Q: How can a small binder grip a site where acidic side chains, exposed aromatic rings and a polar loop lie close together?

A: It has to complement the charges, cover the nonpolar surfaces and make up for the hydrogen bonds that polar groups lose when water is displaced. Here the target is a LysM domain-containing protein from Clostridium, and the design is an 82-residue minibinder. All the structures and outcomes discussed are computed predictions, not measurements.

Q: The target sequence is: MIKLNKFKTTLLAVSLAVLSTNSAKAANYKVVQGDSLYTISKTFNTNTNTLKNTNNLKSDIIYPGQVLDVPAKTYTVKSGDSLYLISKKYQISLDLLRKANNYWKDTIYVGQTLLIPEGSVSAVSTPSNISKSVISYTESDLDLLARLITAEAQGEPYKAQVAVGAVVINRVQSANWPNTIKEVIYQKSNGYYQFTPVLNGWINKPASSTARQAALEALKGSDPTNGAEFYFDNSTTNAWLWSKPISLKVGNMIFALK

The starting binder is: DDALDDLFARLRAGDAEDLTYGQLRRAARARLRQLYERAGLAADFGQEPVYVNRSAFTPDELEQLEDIFNFLGIRYEFVDDR

Predicted complex (target, then binder):
């Protein structure tokens, strides 16, 4: 079992990229509510592009009950097993084993089939707590939010990127705005988009991994702005924006309450 | 600022693949202030539409203002005389 993924990635960049017959492991994962291609890819130590290609997916949208091929072994529970002992045998965290199987009970049964993600605890281990998001969202919503954060805040401190995500979520949760991520981001007022990256096509650029992480953090309820519904660049000369109660200044970005 | 002038020129040329949207926004705003300062006008864009007197600017400056307002999403109307 290879545990030095950072060094192995560097060394593999030098090694031959020919398909290895001993690396083709796949198992069936059943999607549950709250899953995304991103969260599944992290659980099984892969990436969303690989997962889409393996499963012939044309979009980022997945549904509860959908079955995906994921890189994992299968293990059949034997007498005397526990989730803890199995996790130690395969050198993965107990939390990762539970998440890979969506199995949160302590009791397992002889003959039960478990998915075993390949790889030790990586630098991108899933959080041990199961935080529910503050709004419902699809993978497409997450990707769109991440693309907006990329357009609006790439090159800004991470806190600013989370803050941009939080503003969108604050709007979704407010009666004064549309109640979906897509509708908020594409909203027009008097013929003008609320978010100018939509107007000029910057919304269509791929999301950065940092912006995607910030989007997920905001969806879990992180709000550095303490309820802001507006933001602007500190170079703006719009006096109406500057007149609003300012709740956060970070990097080149100013965040304001209603 | 020579760095912001270069970024604005790249914005107008569509040669901005390696730049962030925030860099381009700041460059556009810097040029907007520059144009208004040269014309002796206050650069306050909190009220829309922004009424732009054609006689205060050269034809090239008016074209730059259009590019800036469209990029920044500022509503504007060109008017003649005060």

So any residue numbered above 82 is the target's. What happens in the first trial, with binder arginine 26 to lysine and arginine 29 to threonine?

A: Both sit in helix 2 and form salt bridges with target Asp233. Arg26 also pairs with Glu156 and touches Asn252, while Arg29 hydrogen-bonds to Ser235 and touches Thr236. The variant scores below the parent sequence, meaning the best design so far. It has no reliable bound pose, and neither replacement can be blamed alone.

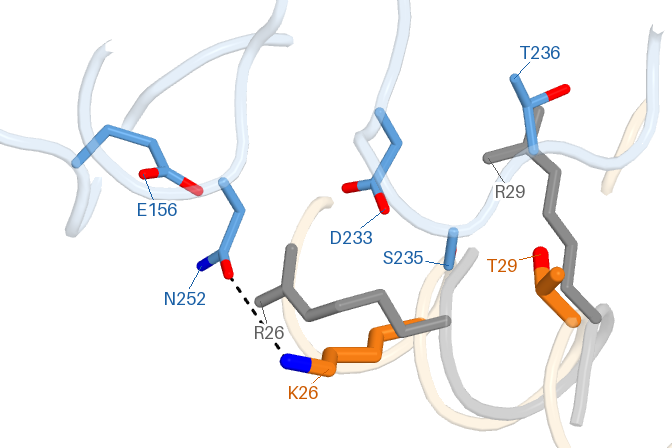
Arginine 26 to lysine and arginine 29 to threonine, old side chains gray and new ones orange, with target Glu156, Asp233 and Ser235 in blue. In every panel, a dashed line is a polar contact in that particular model; the description keeps to bonds found in a majority of the models.

Q: What about glutamate 17 to isoleucine, threonine 20 to serine and aspartate 44 to arginine?

A: All are loop residues. Thr20 rests against Gln154, Glu17 grazes Lys205, and Asp44 grazes Thr237 and Ala239. Together the replacements are predicted to weaken binding. The binder's placement is too uncertain for contacts to explain why.

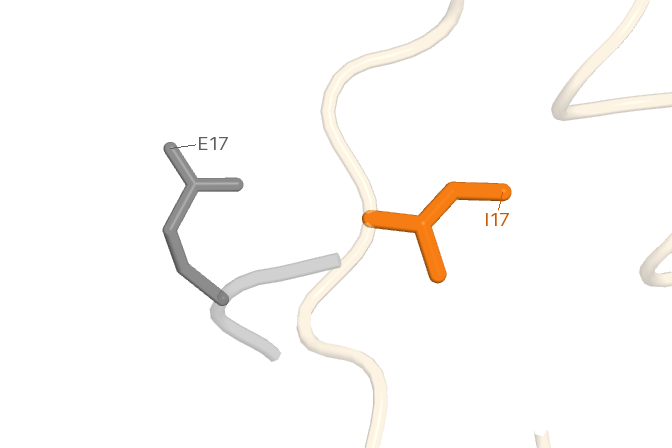
Glutamate 17 to isoleucine, overlaid on the earlier design's pose, with no target residue near enough to draw.

Q: And tyrosine 21 to isoleucine, glycine 46 to asparagine and phenylalanine 71 to asparagine?

A: Tyr21, in helix 2, nestles among Ala151, Thr196, Pro197, Asn200 and Trp202, hydrogen-bonding to Thr196 and Asn200. Loop residue Gly46 skims Asn238 through Trp240, and Phe71 in helix 3 skims Thr196 and Asn200. This set is expected to hurt. No dependable pose emerges; losing tyrosine's ring and hydroxyl is one plausible cause.

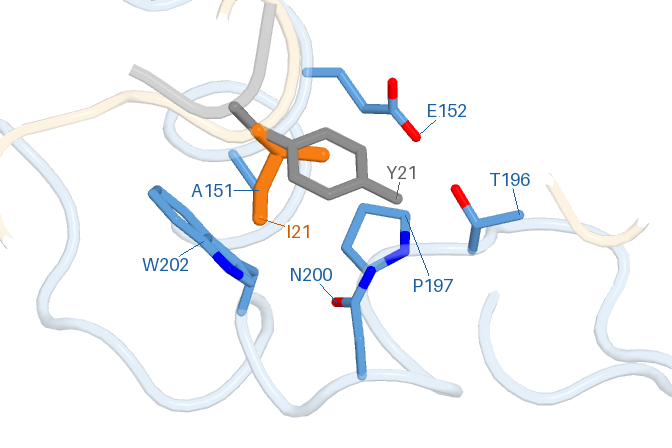
Tyrosine 21 to isoleucine, overlaid on the earlier pose beside target Thr196, Pro197, Asn200 and Trp202.

Q: How does phenylalanine 45 to asparagine fare?

A: Phe45 lies in a loop, in faint contact with Thr237 and Asn238. The replacement is predicted to be neutral and is not kept. Asn45 brushes the same residues and Ala239, suggesting that the ring contributes little here.

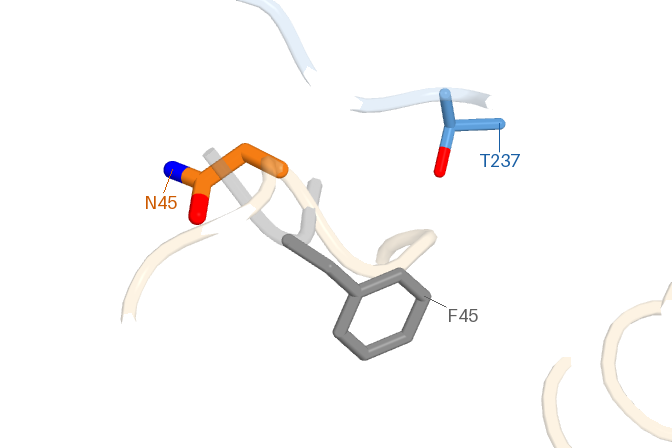
Phenylalanine 45 to asparagine beside target Thr237.

Q: What of arginine 26 to histidine with phenylalanine 71 to alanine?

A: Arg26 bridges Glu156 and Asp233, whereas Phe71 only skims Thr196 and Asn200. The pair scores below the parent sequence and cannot be placed with confidence. A shorter, mostly uncharged histidine probably cannot span both carboxylates, though losing Phe71 may also matter.

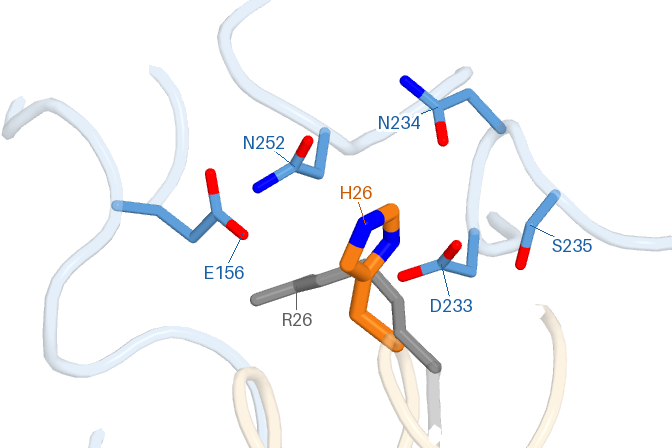
Arginine 26 to histidine near target Glu156, Asp233 and Asn252.

Q: Suppose tyrosine 21 to isoleucine comes with leucine 24 to histidine and arginine 33 to isoleucine?

A: Tyr21 and Leu24 both lean on Trp202. Farther along helix 2, Arg33 hydrogen-bonds to the Ser235 backbone and lies against Thr237. The combination is predicted to be deleterious. Its pose is unresolved, perhaps because contacts at both ends of the helix are disturbed.

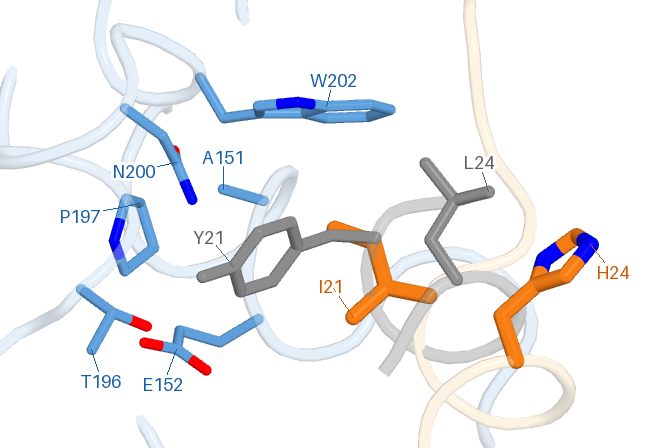
Tyrosine 21 to isoleucine and leucine 24 to histidine, overlaid on the earlier pose near target Thr196, Asn200 and Trp202.

Q: What does arginine 29 to asparagine do alone?

A: Arg29 pairs with Asp233, hydrogen-bonds to Ser235 and touches Thr236. The variant scores far above the parent sequence and takes its place. Asn29 gives up the salt bridge but keeps the Ser235 bond. Arg33 gains a bond to the Thr236 backbone, and Phe45 settles against Thr237, bonding backbone to backbone. The shorter side chain may let this target loop sit closer, while Arg26 still serves Asp233.

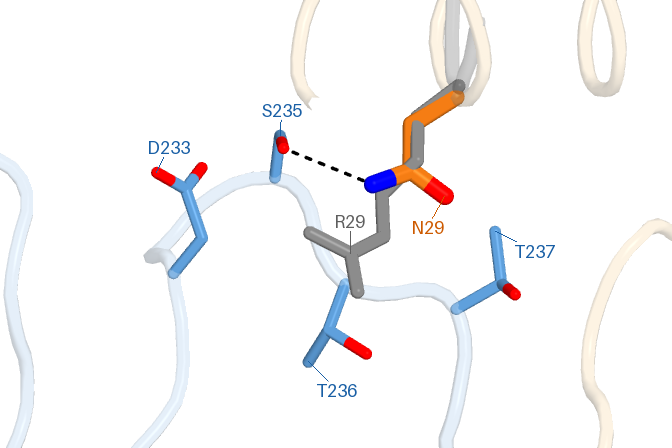
Arginine 29 to asparagine with target Asp233, Ser235, Thr236 and Thr237.

Q: With Asn29 in place, what about arginine 26 to tyrosine, alanine 43 to leucine and leucine 72 to methionine?

A: Arg26 holds Glu156 and Asp233. Loop residue Ala43 just reaches Thr237, and Leu72 in helix 3 just reaches Thr196. These replacements are predicted to weaken binding greatly, leaving no trustworthy pose. Removing the charge between the acids is a likely contributor, although it is not isolated.

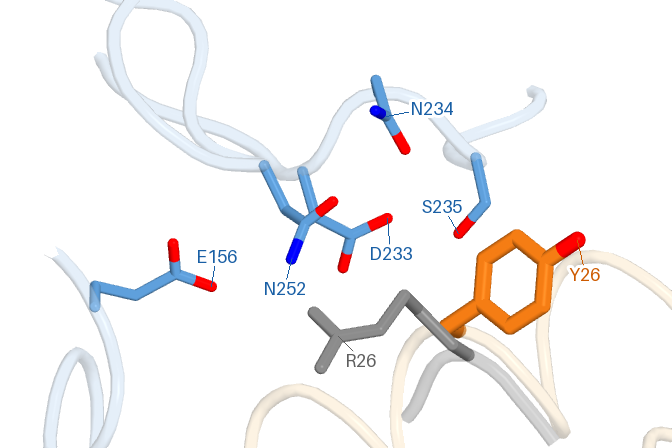
Arginine 26 to tyrosine near target Glu156, Asp233 and Asn252.

Q: And alanine 43 to serine?

A: Ala43 makes only glancing contact with Thr237. The variant scores about level with the parent sequence, so alanine stays. Serine's contact is equally slight, and its hydroxyl apparently finds no target partner.

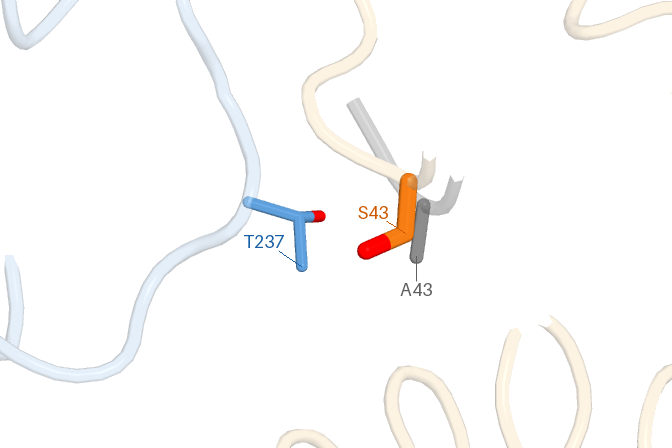
Alanine 43 to serine beside target Thr237.

Q: What comes of phenylalanine 45 to threonine, leucine 72 to tryptophan and arginine 75 to leucine?

A: Phe45 rests on Thr237 and makes backbone hydrogen bonds with it and Ala239. Leu72 grazes Thr196, and loop residue Arg75 lies against Tyr192. The set is predicted to strengthen binding and is carried forward. Thr45 keeps the backbone bond with Thr237, loses that with Ala239, and adds bonds to Thr237 and the Asn238 backbone. Leu75 covers Tyr192, while Trp72 only brushes Thr196 and Leu199. Elsewhere, Tyr21 bonds to the Thr196 backbone, Asp44 bonds to the Ala239 backbone, and Ala43 closes on Thr237. A small hydroxyl side chain seems suited to this polar loop, but the credit belongs to the set.

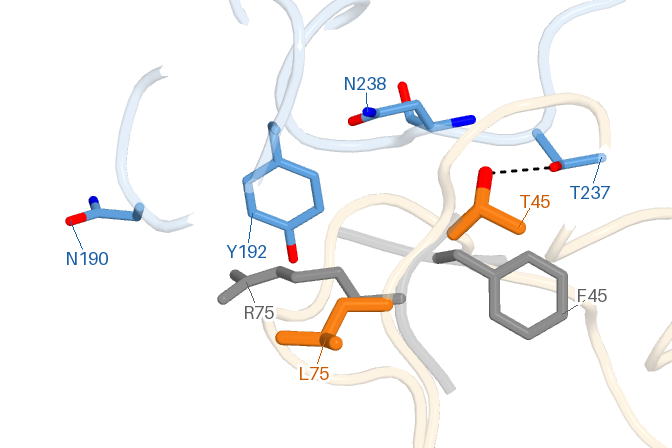
Phenylalanine 45 to threonine and arginine 75 to leucine with target Tyr192, Thr237 and Asn238.

Q: How about leucine 19 to phenylalanine, aspartate 44 to tyrosine and glycine 46 to isoleucine?

A: Among these loop residues, Leu19 grazes Trp202, Asp44 bonds to the Ala239 backbone, and Gly46 skims Thr237 through Trp240. The change is expected to hurt. Tyr44 lies against Thr237 without the Ala239 bond, and Phe19 and Ile46 hardly engage. Asn29 gains a bond to the Ser235 backbone, but Arg33 loses its Thr236 bond, and Leu32 and Ala43 ease off Thr237. Added bulk may unsettle the fit between the loops.

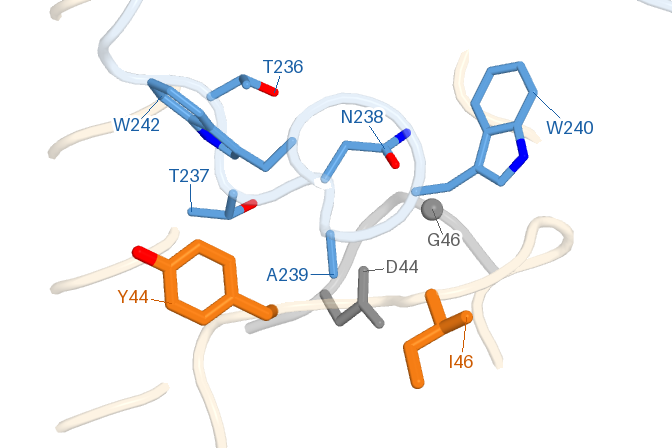
Aspartate 44 to tyrosine and glycine 46 to isoleucine near target Thr237, Asn238, Ala239 and Trp240.

Q: What follows from leucine 32 to phenylalanine, arginine 33 to lysine and leucine 75 to phenylalanine?

A: Leu32 and Arg33 meet Thr237 from helix 2, Arg33 bonds to the backbones of Ser235 and Thr236, and Leu75 covers Tyr192. This trial scores below the parent sequence. Both phenylalanines keep their partners, with Phe75 adding Gly191, but Lys33 has no lasting target contact. Tyr21 loses Ala151 and its Thr196 backbone bond, and Arg25 comes off Asp233. Possibly lysine's charge cannot substitute for arginine's branched hydrogen-bond donors.

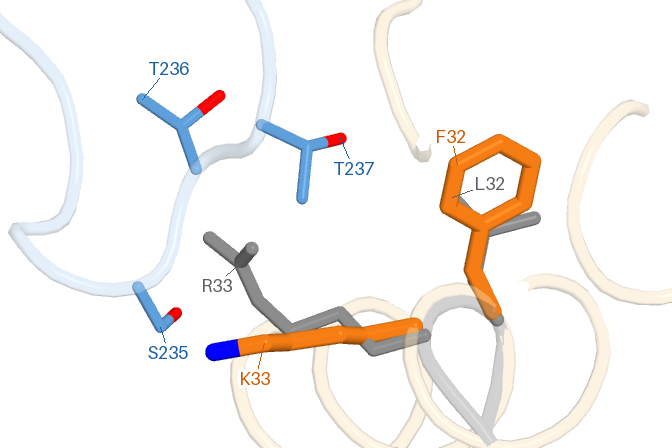
Arginine 33 to lysine and leucine 32 to phenylalanine with target Ser235, Thr236 and Thr237.

Q: And alanine 16 to threonine, alanine 56 to leucine and tryptophan 72 to leucine?

A: In the loops, Ala16 grazes Trp202 and Ala56 has no consistent target contact. Trp72 brushes Thr196 and Leu199. The combination is predicted to be deleterious. The new residues make similarly marginal contact or none, while Tyr21 loses its Thr196 backbone bond, Arg25 its Thr196 bond, and Leu32 its close fit with Thr237. Which replacement is responsible is unclear.

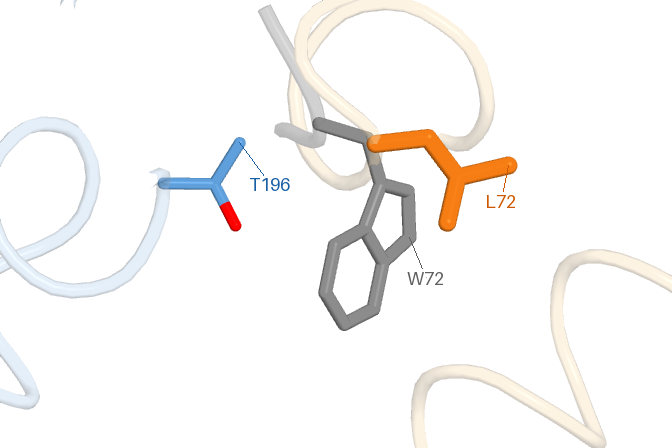
Tryptophan 72 to leucine beside target Thr196.

Q: What if tryptophan 72 to leucine accompanies glutamate 48 to aspartate?

A: Loop residue Glu48 rests against Tyr192, and Trp72 lightly meets Thr196 and Leu199. This pair is expected to help, and it enters the parent sequence. Asp48 has no stable target contact, and Leu72 grazes Thr196. Tyr21, Arg25 and Leu32 lose the same contacts as in the previous trial, so the contacts do not explain the gain.

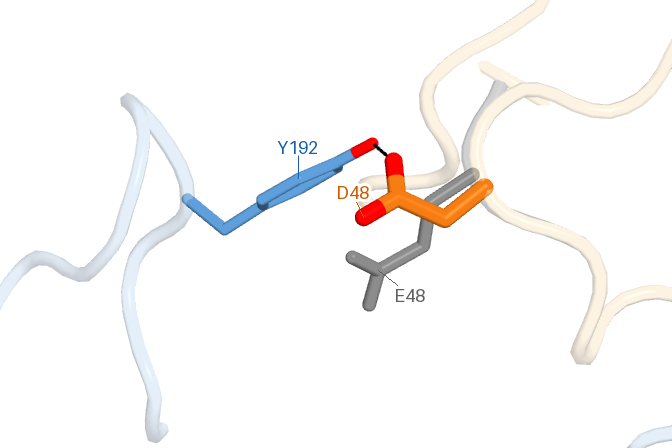
Glutamate 48 to aspartate near target Tyr192.

Q: How does arginine 25 to histidine compare?

A: From helix 2, Arg25 forms a salt bridge with Glu152 and lies against Asp233. Histidine is predicted to weaken binding. It only brushes Asp233 and Ser235, probably lacking the reach and charge to pair with Glu152.

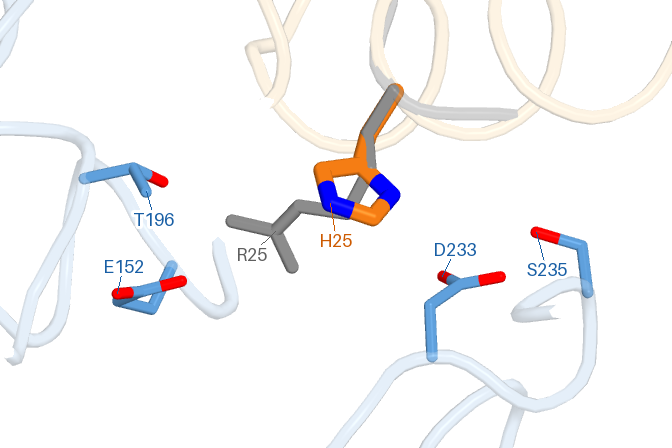
Arginine 25 to histidine with target Glu152, Asp233 and Ser235.

Q: What about tyrosine 21 to tryptophan?

A: Tyr21 hydrogen-bonds to Thr196 and Asn200 while fitting against them, Pro197 and Trp202. The variant scores below the parent sequence. Trp21 keeps those neighbours but loses the hydrogen bonds; Arg25 gains a salt bridge with Asp233, and Arg33 slips off Thr237. This suggests that tyrosine's hydroxyl supplies something a larger ring cannot.

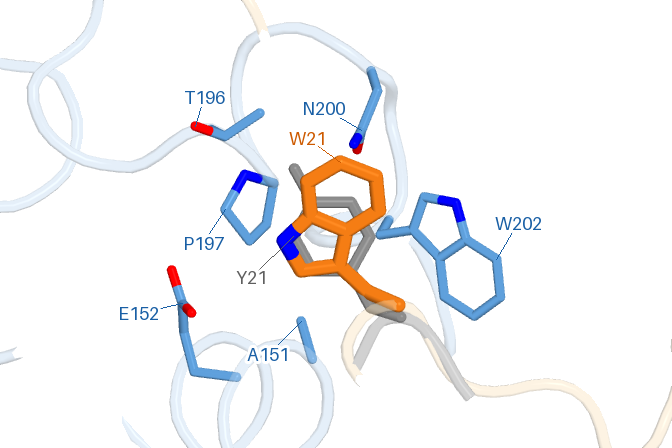
Tyrosine 21 to tryptophan among target Thr196, Pro197, Asn200 and Trp202.

Q: And leucine 32 to lysine?

A: Leu32 now only grazes Thr237. The replacement is predicted to be strongly deleterious. Lys32 gains a hydrogen bond to Thr237, but Arg33 loses its contact there, and Asp44 loses both its bond and its packing with Ala239. The new bond may come at the cost of the wider fit along this loop.

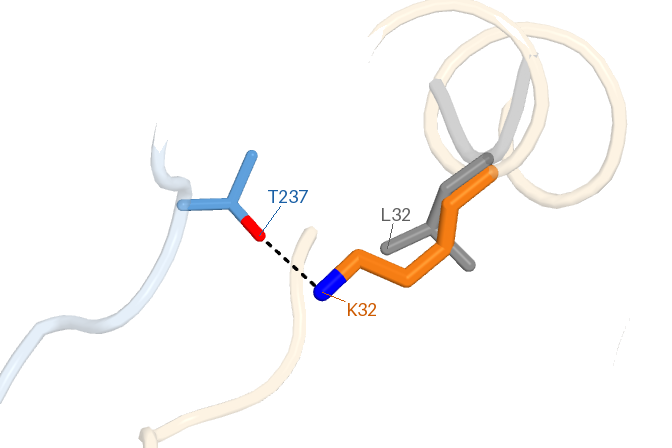
Leucine 32 to lysine beside target Thr237.

Q: Which design is best overall?

A: It carries arginine 29 to asparagine, phenylalanine 45 to threonine, glutamate 48 to aspartate and arginine 75 to leucine, with position 72 back at leucine. It scores far above the start, and its interface is predicted with confidence.

Its sequence is: DDALDDLFARLRAGDAEDLTYGQLRRAANARLRQLYERAGLAADTGQDPVYVNRSAFTPDELEQLEDIFNFLGILYEFVDDR

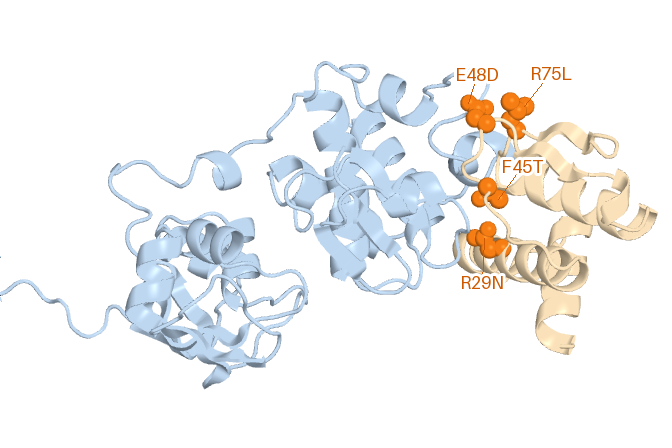
The whole final complex, target pale blue and binder pale orange, with side chains that differ from the start as orange spheres.

Q: What does this target want from a binder?

A: The predictions favor an interface built on helix 2. Tyr21 offers a ring and hydroxyl to the patch around Thr196, Asn200 and Trp202, with nonpolar Leu24 alongside and Thr20 against Gln154. Long, positive Arg25 and Arg26 meet Glu152, Glu156 and Asp233, and Arg33 bonds to the Ser235 backbone. The evidence for positions 20, 24, 26 and 33 comes only from combined replacements.

Along the target stretch from Ser235 to Ala239, they favor compact hydrogen-bonding residues: most clearly Asn29, and more tentatively Asp44 and Thr45. Leucine at 75 suffices to cover Tyr192. They disfavor replacing Tyr21 or the arginines at 25, 26 and 33, putting lysine at 32, and probably adding bulk at 44 and 46. An individual salt bridge or hydrogen bond appears worthwhile only when the surrounding fit is preserved.